Changing a minibinder against a DUF4145 domain-containing protein

The binder covers a mostly helical surface on a DUF4145 domain-containing protein from Actinomycetes. Leucines, an isoleucine and a tryptophan form a nonpolar patch there, accompanied by histidines and charged side chains.

The target, possibly one domain of the full protein: MTVLLTLASDQVAGRTPHTNRISAWLTRTALEEIIGDLLRARGIEPGRASGNARLSCLEVAYRDSPEVATQAQYAWARLSEACHHHAYQLSPTYQEVIHLLGIVQKLHERITSKSTHQQ

The starting minibinder, 78 residues long: SKYLEKYGGMSLAERIRTVSAMTSDQFNELILKMQDELEEVEDPDKAERFKKLIILLIAIFLAAQKIKAALNGLPPNN

Computed backbone of the complex, before any changes:
């Protein structure tokens, strides 16, 4: 687990609106690194690509394991929503952040297990 | 980038003293403001340094919380 995921777990343990939002930011930051690592594992250089462009590349690169891109796209969209301060919508709930953190941790595990099969 | 430049210009010791003295509300508000400023930074090298600064400040504050919890008889754990 990356240092970012450890900090995200520690921060969300605070269970306040602010700590939940900060945890979501850390989790999204970790996801950016993980998407880059997943692309490099398939020989694709992420370079200057935008977040949406990286996710499109991920979908192509992981056609054999489509859940990778699906989970990454879902987590990215939800974490990006959670990172923004809405005028009438407050911080994400603890359960929402834990759920998204779990998805990102699962994607990270594919890198450490060499992306062979789901574990 | 008002907050990013201010804290980026501090020594490590200054960052620790300043952040450790904050309440949770003060710290969380600072971090959210710094995150908003980071989105406006166009230089990728500068943005990377500021991202690392924010992560460091979060780590400092969490360490300070764990120490305070230990002094109050509640161990910081997960």

Every structure and binding effect described here is computed, not measured. At the start, the binder's third helix lies against target H18, R21, I22 and W25, while its fourth shares I22 and W25 and forms salt bridges with target D10 and E32. Each step alters the current lead, the best design so far, and is judged against it.

Step 1. With L to D at position 32 and E to D at position 39, does the binder hold the target more tightly? Result: No, it is predicted to bind less tightly. In the starting design's third helix, L32 rests on target R21 and E39 grazes target R28. The variant has no reliable placement, so lost nonpolar packing is only a possible cause. Neither change is kept.

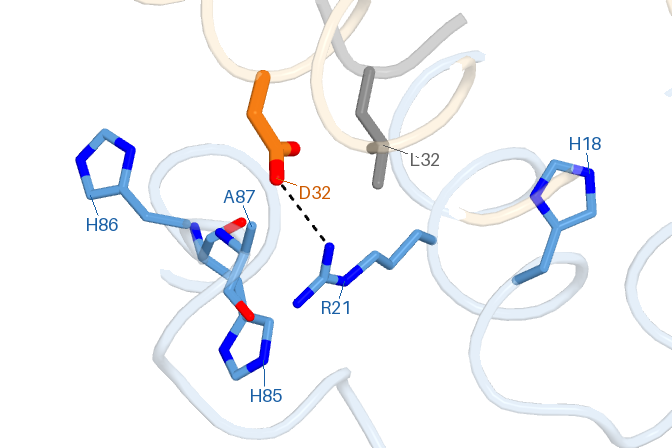
L to D at position 32, with the old side chain gray, the new one orange, and target H18, R21, H85, H86 and A87 blue. These views use one predicted model apiece and draw its polar contacts as dashes; the text counts only contacts that most of the models share.

Step 2. Is Q to Y at position 35 likely to strengthen binding? Result: No, it is expected to weaken it. Binder Q35, in the third helix, lies against target W25. A tyrosine ring may be too bulky beside the tryptophan, though the modelled complex is too uncertain to show this. Glutamine stays.

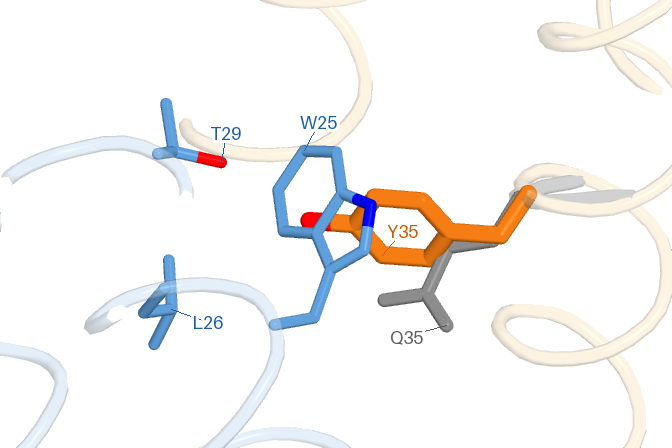
Q to Y at position 35, laid onto the earlier design's pose, with target W25, L26 and T29.

Step 3. What follows from N to L at position 28 together with I to M at position 31? Result: Greatly reduced predicted binding. Both original third-helix residues touch target I22, and binder N28 also meets target H18. The pair removes a polar amide and trades a branched side chain for a flexible one. Either could matter, and no dependable structure emerges. Both are dropped.

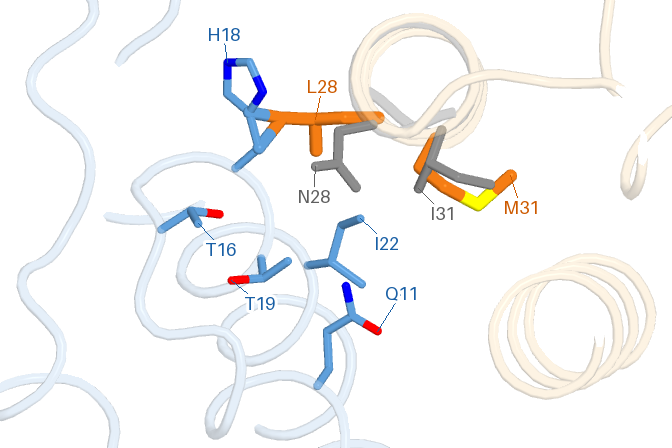
N to L at position 28 and I to M at position 31, with target Q11, H18, T19 and I22.

Step 4. Does K to F at position 51 hurt binding? Result: Yes, predicted binding suffers badly. Binder K51, in the fourth helix, lies along target W25 and T29 and pairs its charge with target E32. Phenylalanine cannot make that salt bridge, a plausible cause, although its own contacts are uncertain. Lysine stays.

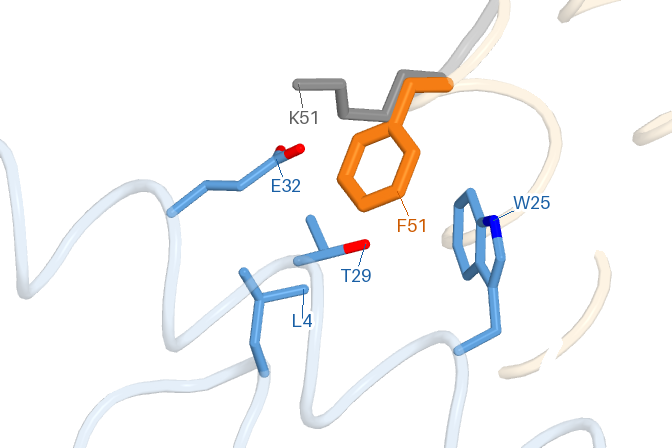
K to F at position 51, laid onto the earlier design's pose, with target L4, W25, T29 and E32.

Step 5. Would Q to F at position 35 plus I to F at position 55 make the binder better or worse? Result: Worse, by prediction. Both original residues contact target W25, and binder I55 also reaches target L4 from the fourth helix. Two added rings may crowd the tryptophan, but the variant cannot be placed with confidence. The starting design remains the current lead.

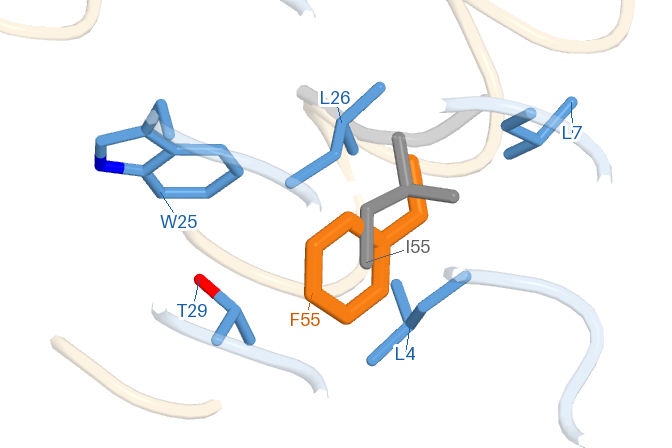
I to F at position 55, with target L4, L7, W25, L26 and T29.

Step 6. Does E to I at position 29, with E to D at position 39, impair binding? Result: No, it greatly improves predicted binding. In the binder's third helix, E29 has no stable target contact, whereas I29 brushes target H18. The shorter binder D39 gives up a faint contact with target R28. Meanwhile, target I22 gains binder L32 as a partner and loses binder I58. A nonpolar residue near the histidine may help seat the helix, but these small shifts do not fully explain the gain, and neither change is tested alone. Both enter the current lead.

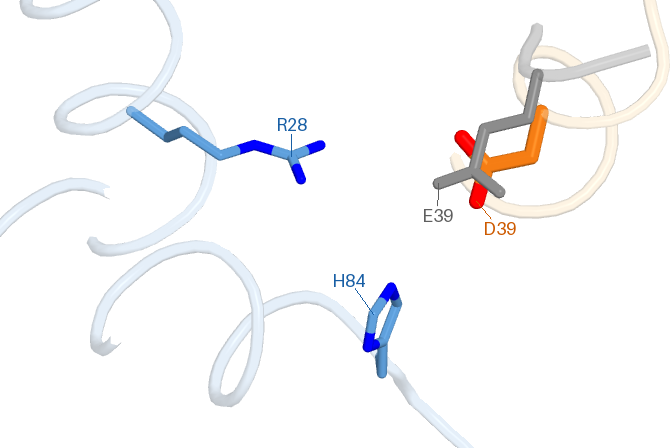
E to D at position 39, with target R28 and H84.

Step 7. Does a variant with D to L at position 36 and I to T at position 54 bind more tightly than the current lead? Result: No, far less tightly, as modelled. Binder D36 only skims target H85, while L36 settles against target H85 and H86. Binder T54 still meets target W25, as I54 does, but offers less nonpolar surface. The fourth helix gains contacts with target I22 and Q11, yet binder N28 loses target I22 and binder L32 loses target H18 and R21. That loosening of the third helix may outweigh the gains. The pair is discarded.

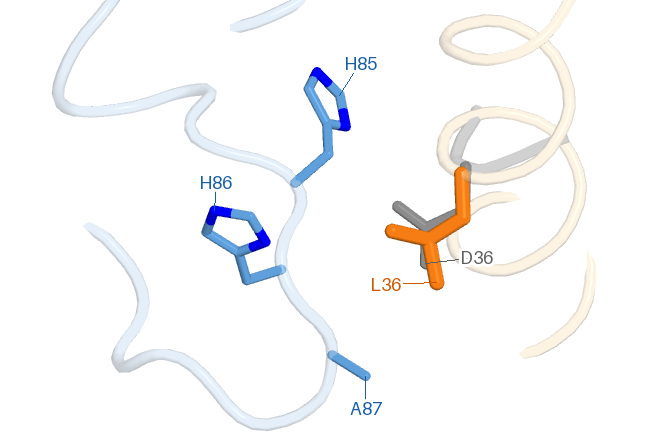
D to L at position 36, with target H85, H86 and A87.

Step 8. Are K to R at position 51 and I to Y at position 55 likely to strengthen binding? Result: No, they are predicted to weaken it sharply. Binder K51 and I55 both lean on target W25, with I55 also against target L4. Arginine preserves the charge, but both replacements are larger and may not fit. No trustworthy pose is available to check this, and neither is kept.

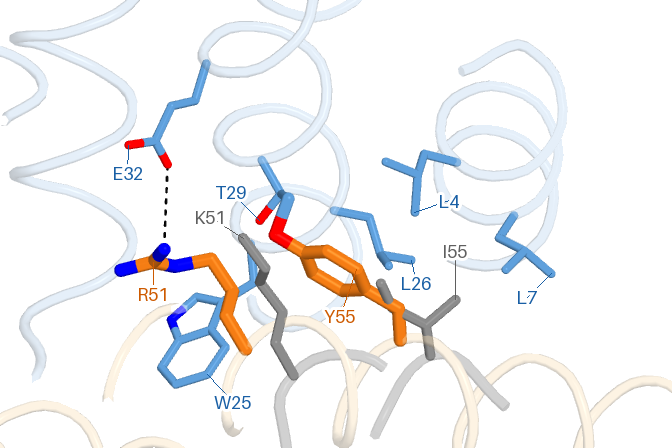
I to Y at position 55 and K to R at position 51, with target L4, W25, T29 and E32.

Step 9. What is the consequence of N to E at position 28 combined with D to L at position 36? Result: Much reduced binding is expected. Binder N28 sits against target H18 and I22, while binder D36 hardly reaches target H85. A longer, charged glutamate may suit the partly nonpolar spot at position 28 poorly, but the variant's placement is unresolved and the two effects cannot be separated. The current lead stands.

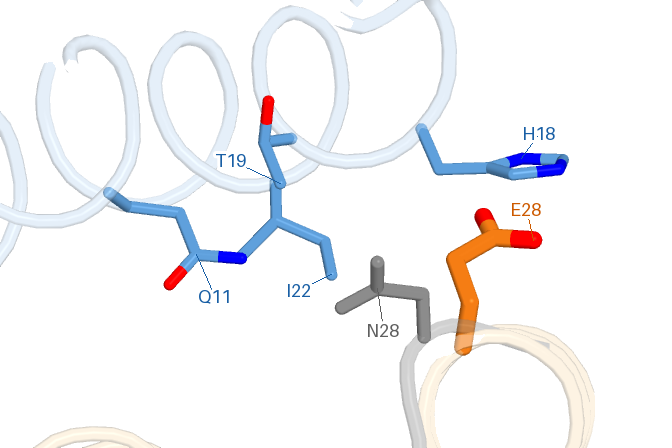
N to E at position 28, with target Q11, H18, T19 and I22.

Step 10. Is there any harm in L to M at position 32 with N to Y at position 78? Result: Yes, computed binding suffers greatly. Binder L32 nestles against target H18, R21 and I22, whereas M32 merely grazes R21. Position 78, in the binder's terminal loop, has no lasting target contact either way. Lost leucine packing seems the likelier cause, even though binder I58 regains target I22. Both changes are dropped.

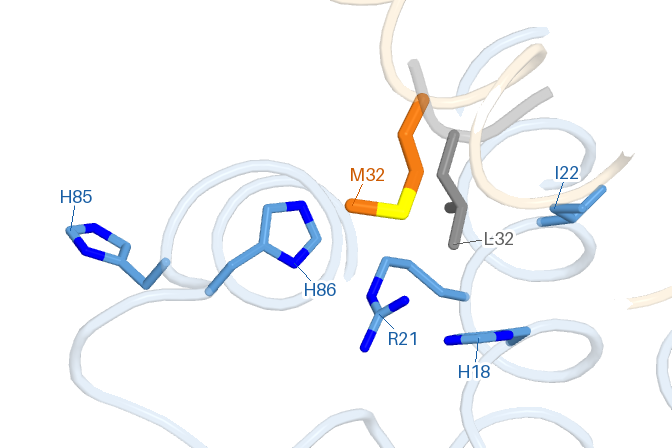
L to M at position 32, with target H18, R21, I22, H85 and H86.

Step 11. Would A to M at position 59 and L to Y at position 62 tighten or loosen the binder's hold on the target? Result: They are predicted to loosen it. On the binder's fourth helix, M59 touches target L7 just as alanine does. Binder L62 lightly touches target L7, D10 and Q11, while Y62 lies against D10 and hydrogen-bonds to it. However, binder K66 loses its salt bridge to that same aspartate, possibly a poor exchange. Neither change carries forward.

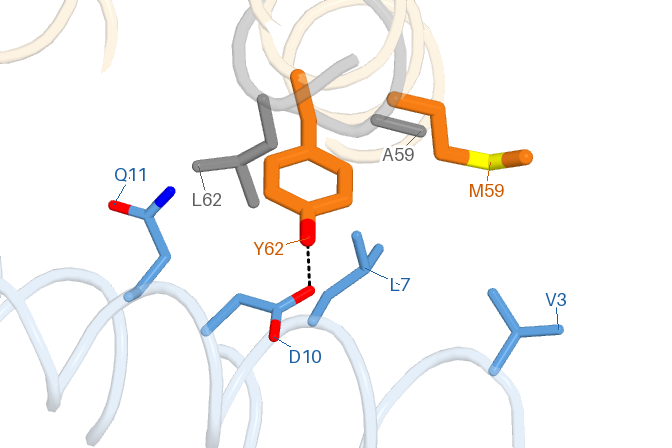
L to Y at position 62 and A to M at position 59, with target V3, L7, D10 and Q11.

Step 12. Does L to Y at position 4 of the binder impair binding? Result: Yes, predicted binding is severely impaired. This first-helix position makes no stable target contact with either side chain, so the contacts do not explain the loss. Tyrosine might disturb the binder's own fold. Leucine stays.

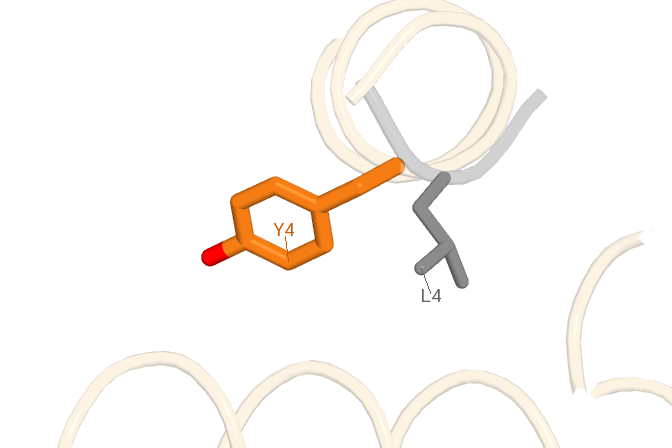
L to Y at binder position 4, with no target residue close enough to be drawn.

Step 13. With Q to I at position 35, does the binder hold on more tightly than the current lead? Result: Yes, far more tightly, by prediction. Both side chains rest on target W25, but isoleucine presents a compact, wholly nonpolar surface to the ring. Binder I29 also now packs against target H18. Given the aromatic residues tried at position 35, the site appears to favor nonpolar character without a ring's bulk. This variant becomes the current lead.

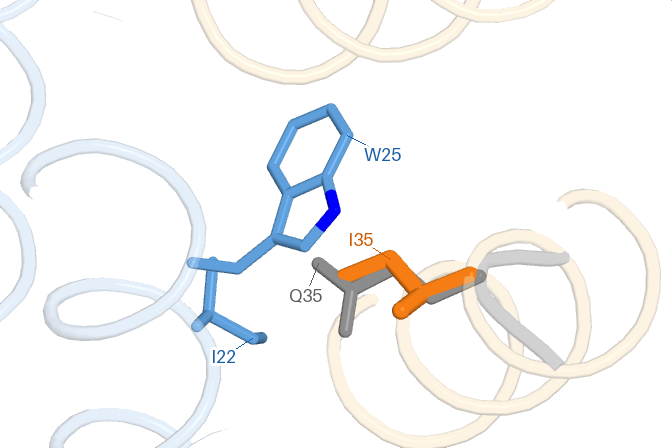
Q to I at position 35, with target I22 and W25.

Step 14. Is K to R at position 66 likely to strengthen binding? Result: No, it is predicted to be about neutral. Either residue forms a salt bridge from the fourth helix to target D10, suggesting that positive charge matters more here than shape. Lysine is retained.

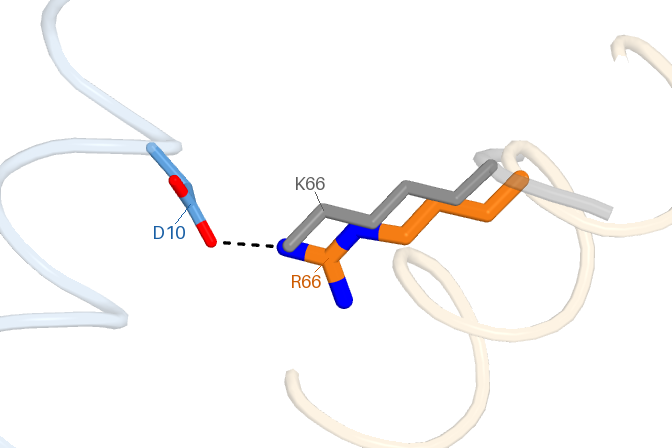
K to R at position 66, with target D10.

Step 15. What does D to G at position 36 do to binding? Result: Predicted binding is essentially unaltered. Binder D36 only brushes target R21 and H85, and glycine keeps a faint touch on H85. The aspartate side chain apparently adds little to the interface. The change is not adopted.

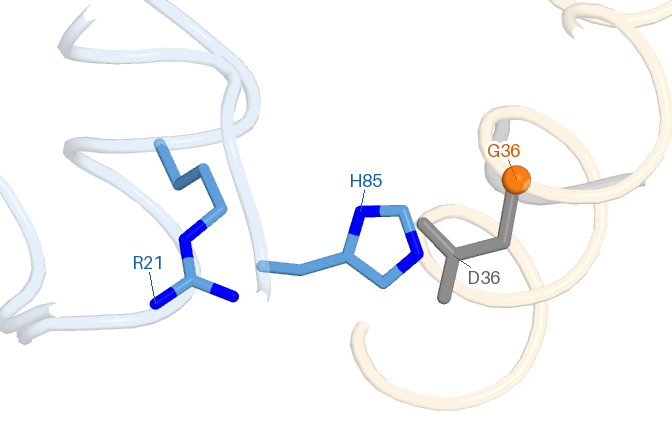
D to G at position 36, with target R21 and H85.

Step 16. Does N to L at position 28, on its own, hurt binding? Result: Yes, modelled binding suffers heavily. In the current lead, N28 hydrogen-bonds to target Q11 and contacts target H18 and I22. Leucine keeps those two contacts and adds target T19, but cannot form the hydrogen bond. Binder L38 gains target W25, while binder I29 loses target H18. The amide's bond seems to be worth more than the extra packing, and asparagine stays.

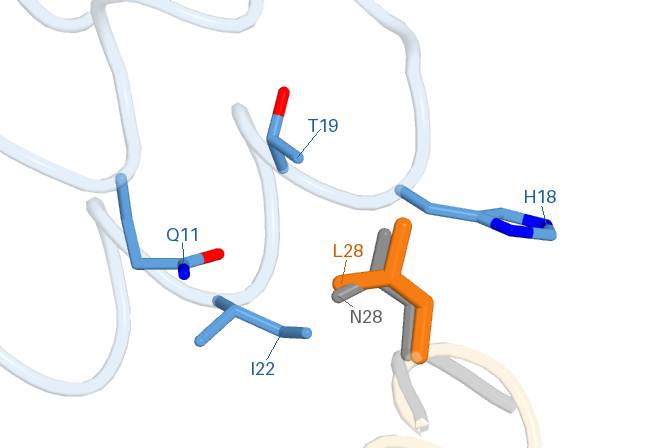
N to L at position 28, with target Q11, H18, T19 and I22.

Step 17. Would I to R at position 55 leave the binder better or worse? Result: Worse, as computed. Arginine keeps isoleucine's contacts with target L4 and W25 and adds a salt bridge to target E33. Again, binder L38 gains target W25 and binder I29 loses target H18. Putting a charge in this nonpolar patch may cost more than the bridge returns. Isoleucine is retained.

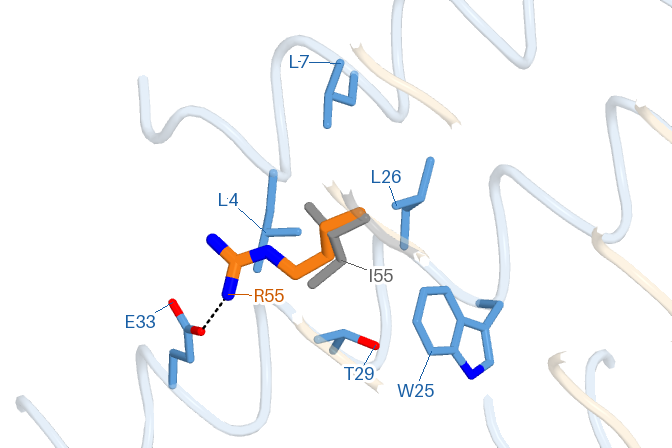
I to R at position 55, with target L4, L7, W25, L26, T29 and E33.

Step 18. Does D to K at position 36 impair binding? Result: No, predicted binding is left about intact. Lysine gives up aspartate's glancing contacts with target R21 and H85 and finds no steady partner. Tolerance of a reversed charge suggests that this position is peripheral. The current lead is unchanged.

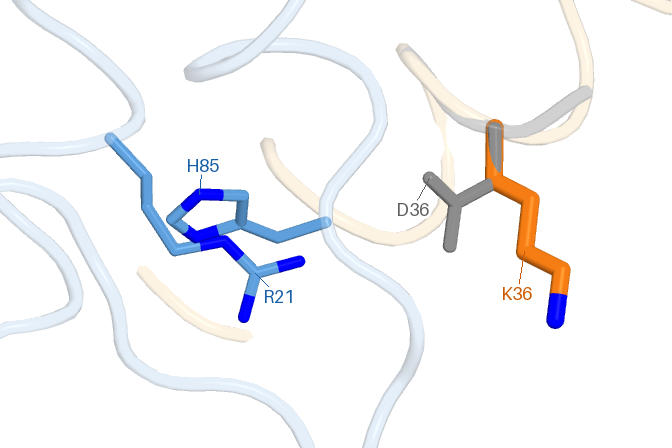
D to K at position 36, with target R21 and H85.

The best design overall comes from step 13 and carries E to I at position 29, Q to I at position 35 and E to D at position 39. It is predicted to bind far better than the start, and its interface is modelled with confidence.

Its sequence: SKYLEKYGGMSLAERIRTVSAMTSDQFNILILKMIDELDEVEDPDKAERFKKLIILLIAIFLAAQKIKAALNGLPPNN

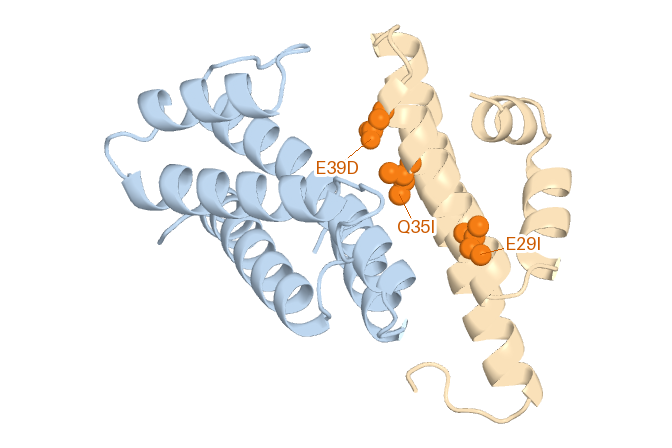
The whole final complex, with the target pale blue, the binder pale orange and the side chains that differ from the start as orange spheres.

What does this target want from a binder? The predictions favor branched nonpolar side chains along two helices. Binder I35, I54 and I55 gather around target W25, while binder I29, I31 and L32 cover target H18, R21 and I22. Binder I58 and A59 extend the contact to target L26 and L7. Polar partners complete the interface: a small amide at position 28 for target Q11, lysine at 51 for target E32, lysine or arginine at 66 for target D10, and binder D45, never varied, for target R48. Position 36 accepts aspartate, glycine or lysine.

The predictions disfavor aromatic rings at binder positions 35 and 51, arginine at 55, leucine at 28 and, away from the interface, tyrosine at 4. Replacing binder L32 or putting a ring at 55 also looks unfavorable, though those changes are seen only in pairs. Overall, the predictions favor preserving the existing packing and polar pairs over adding contacts at their expense.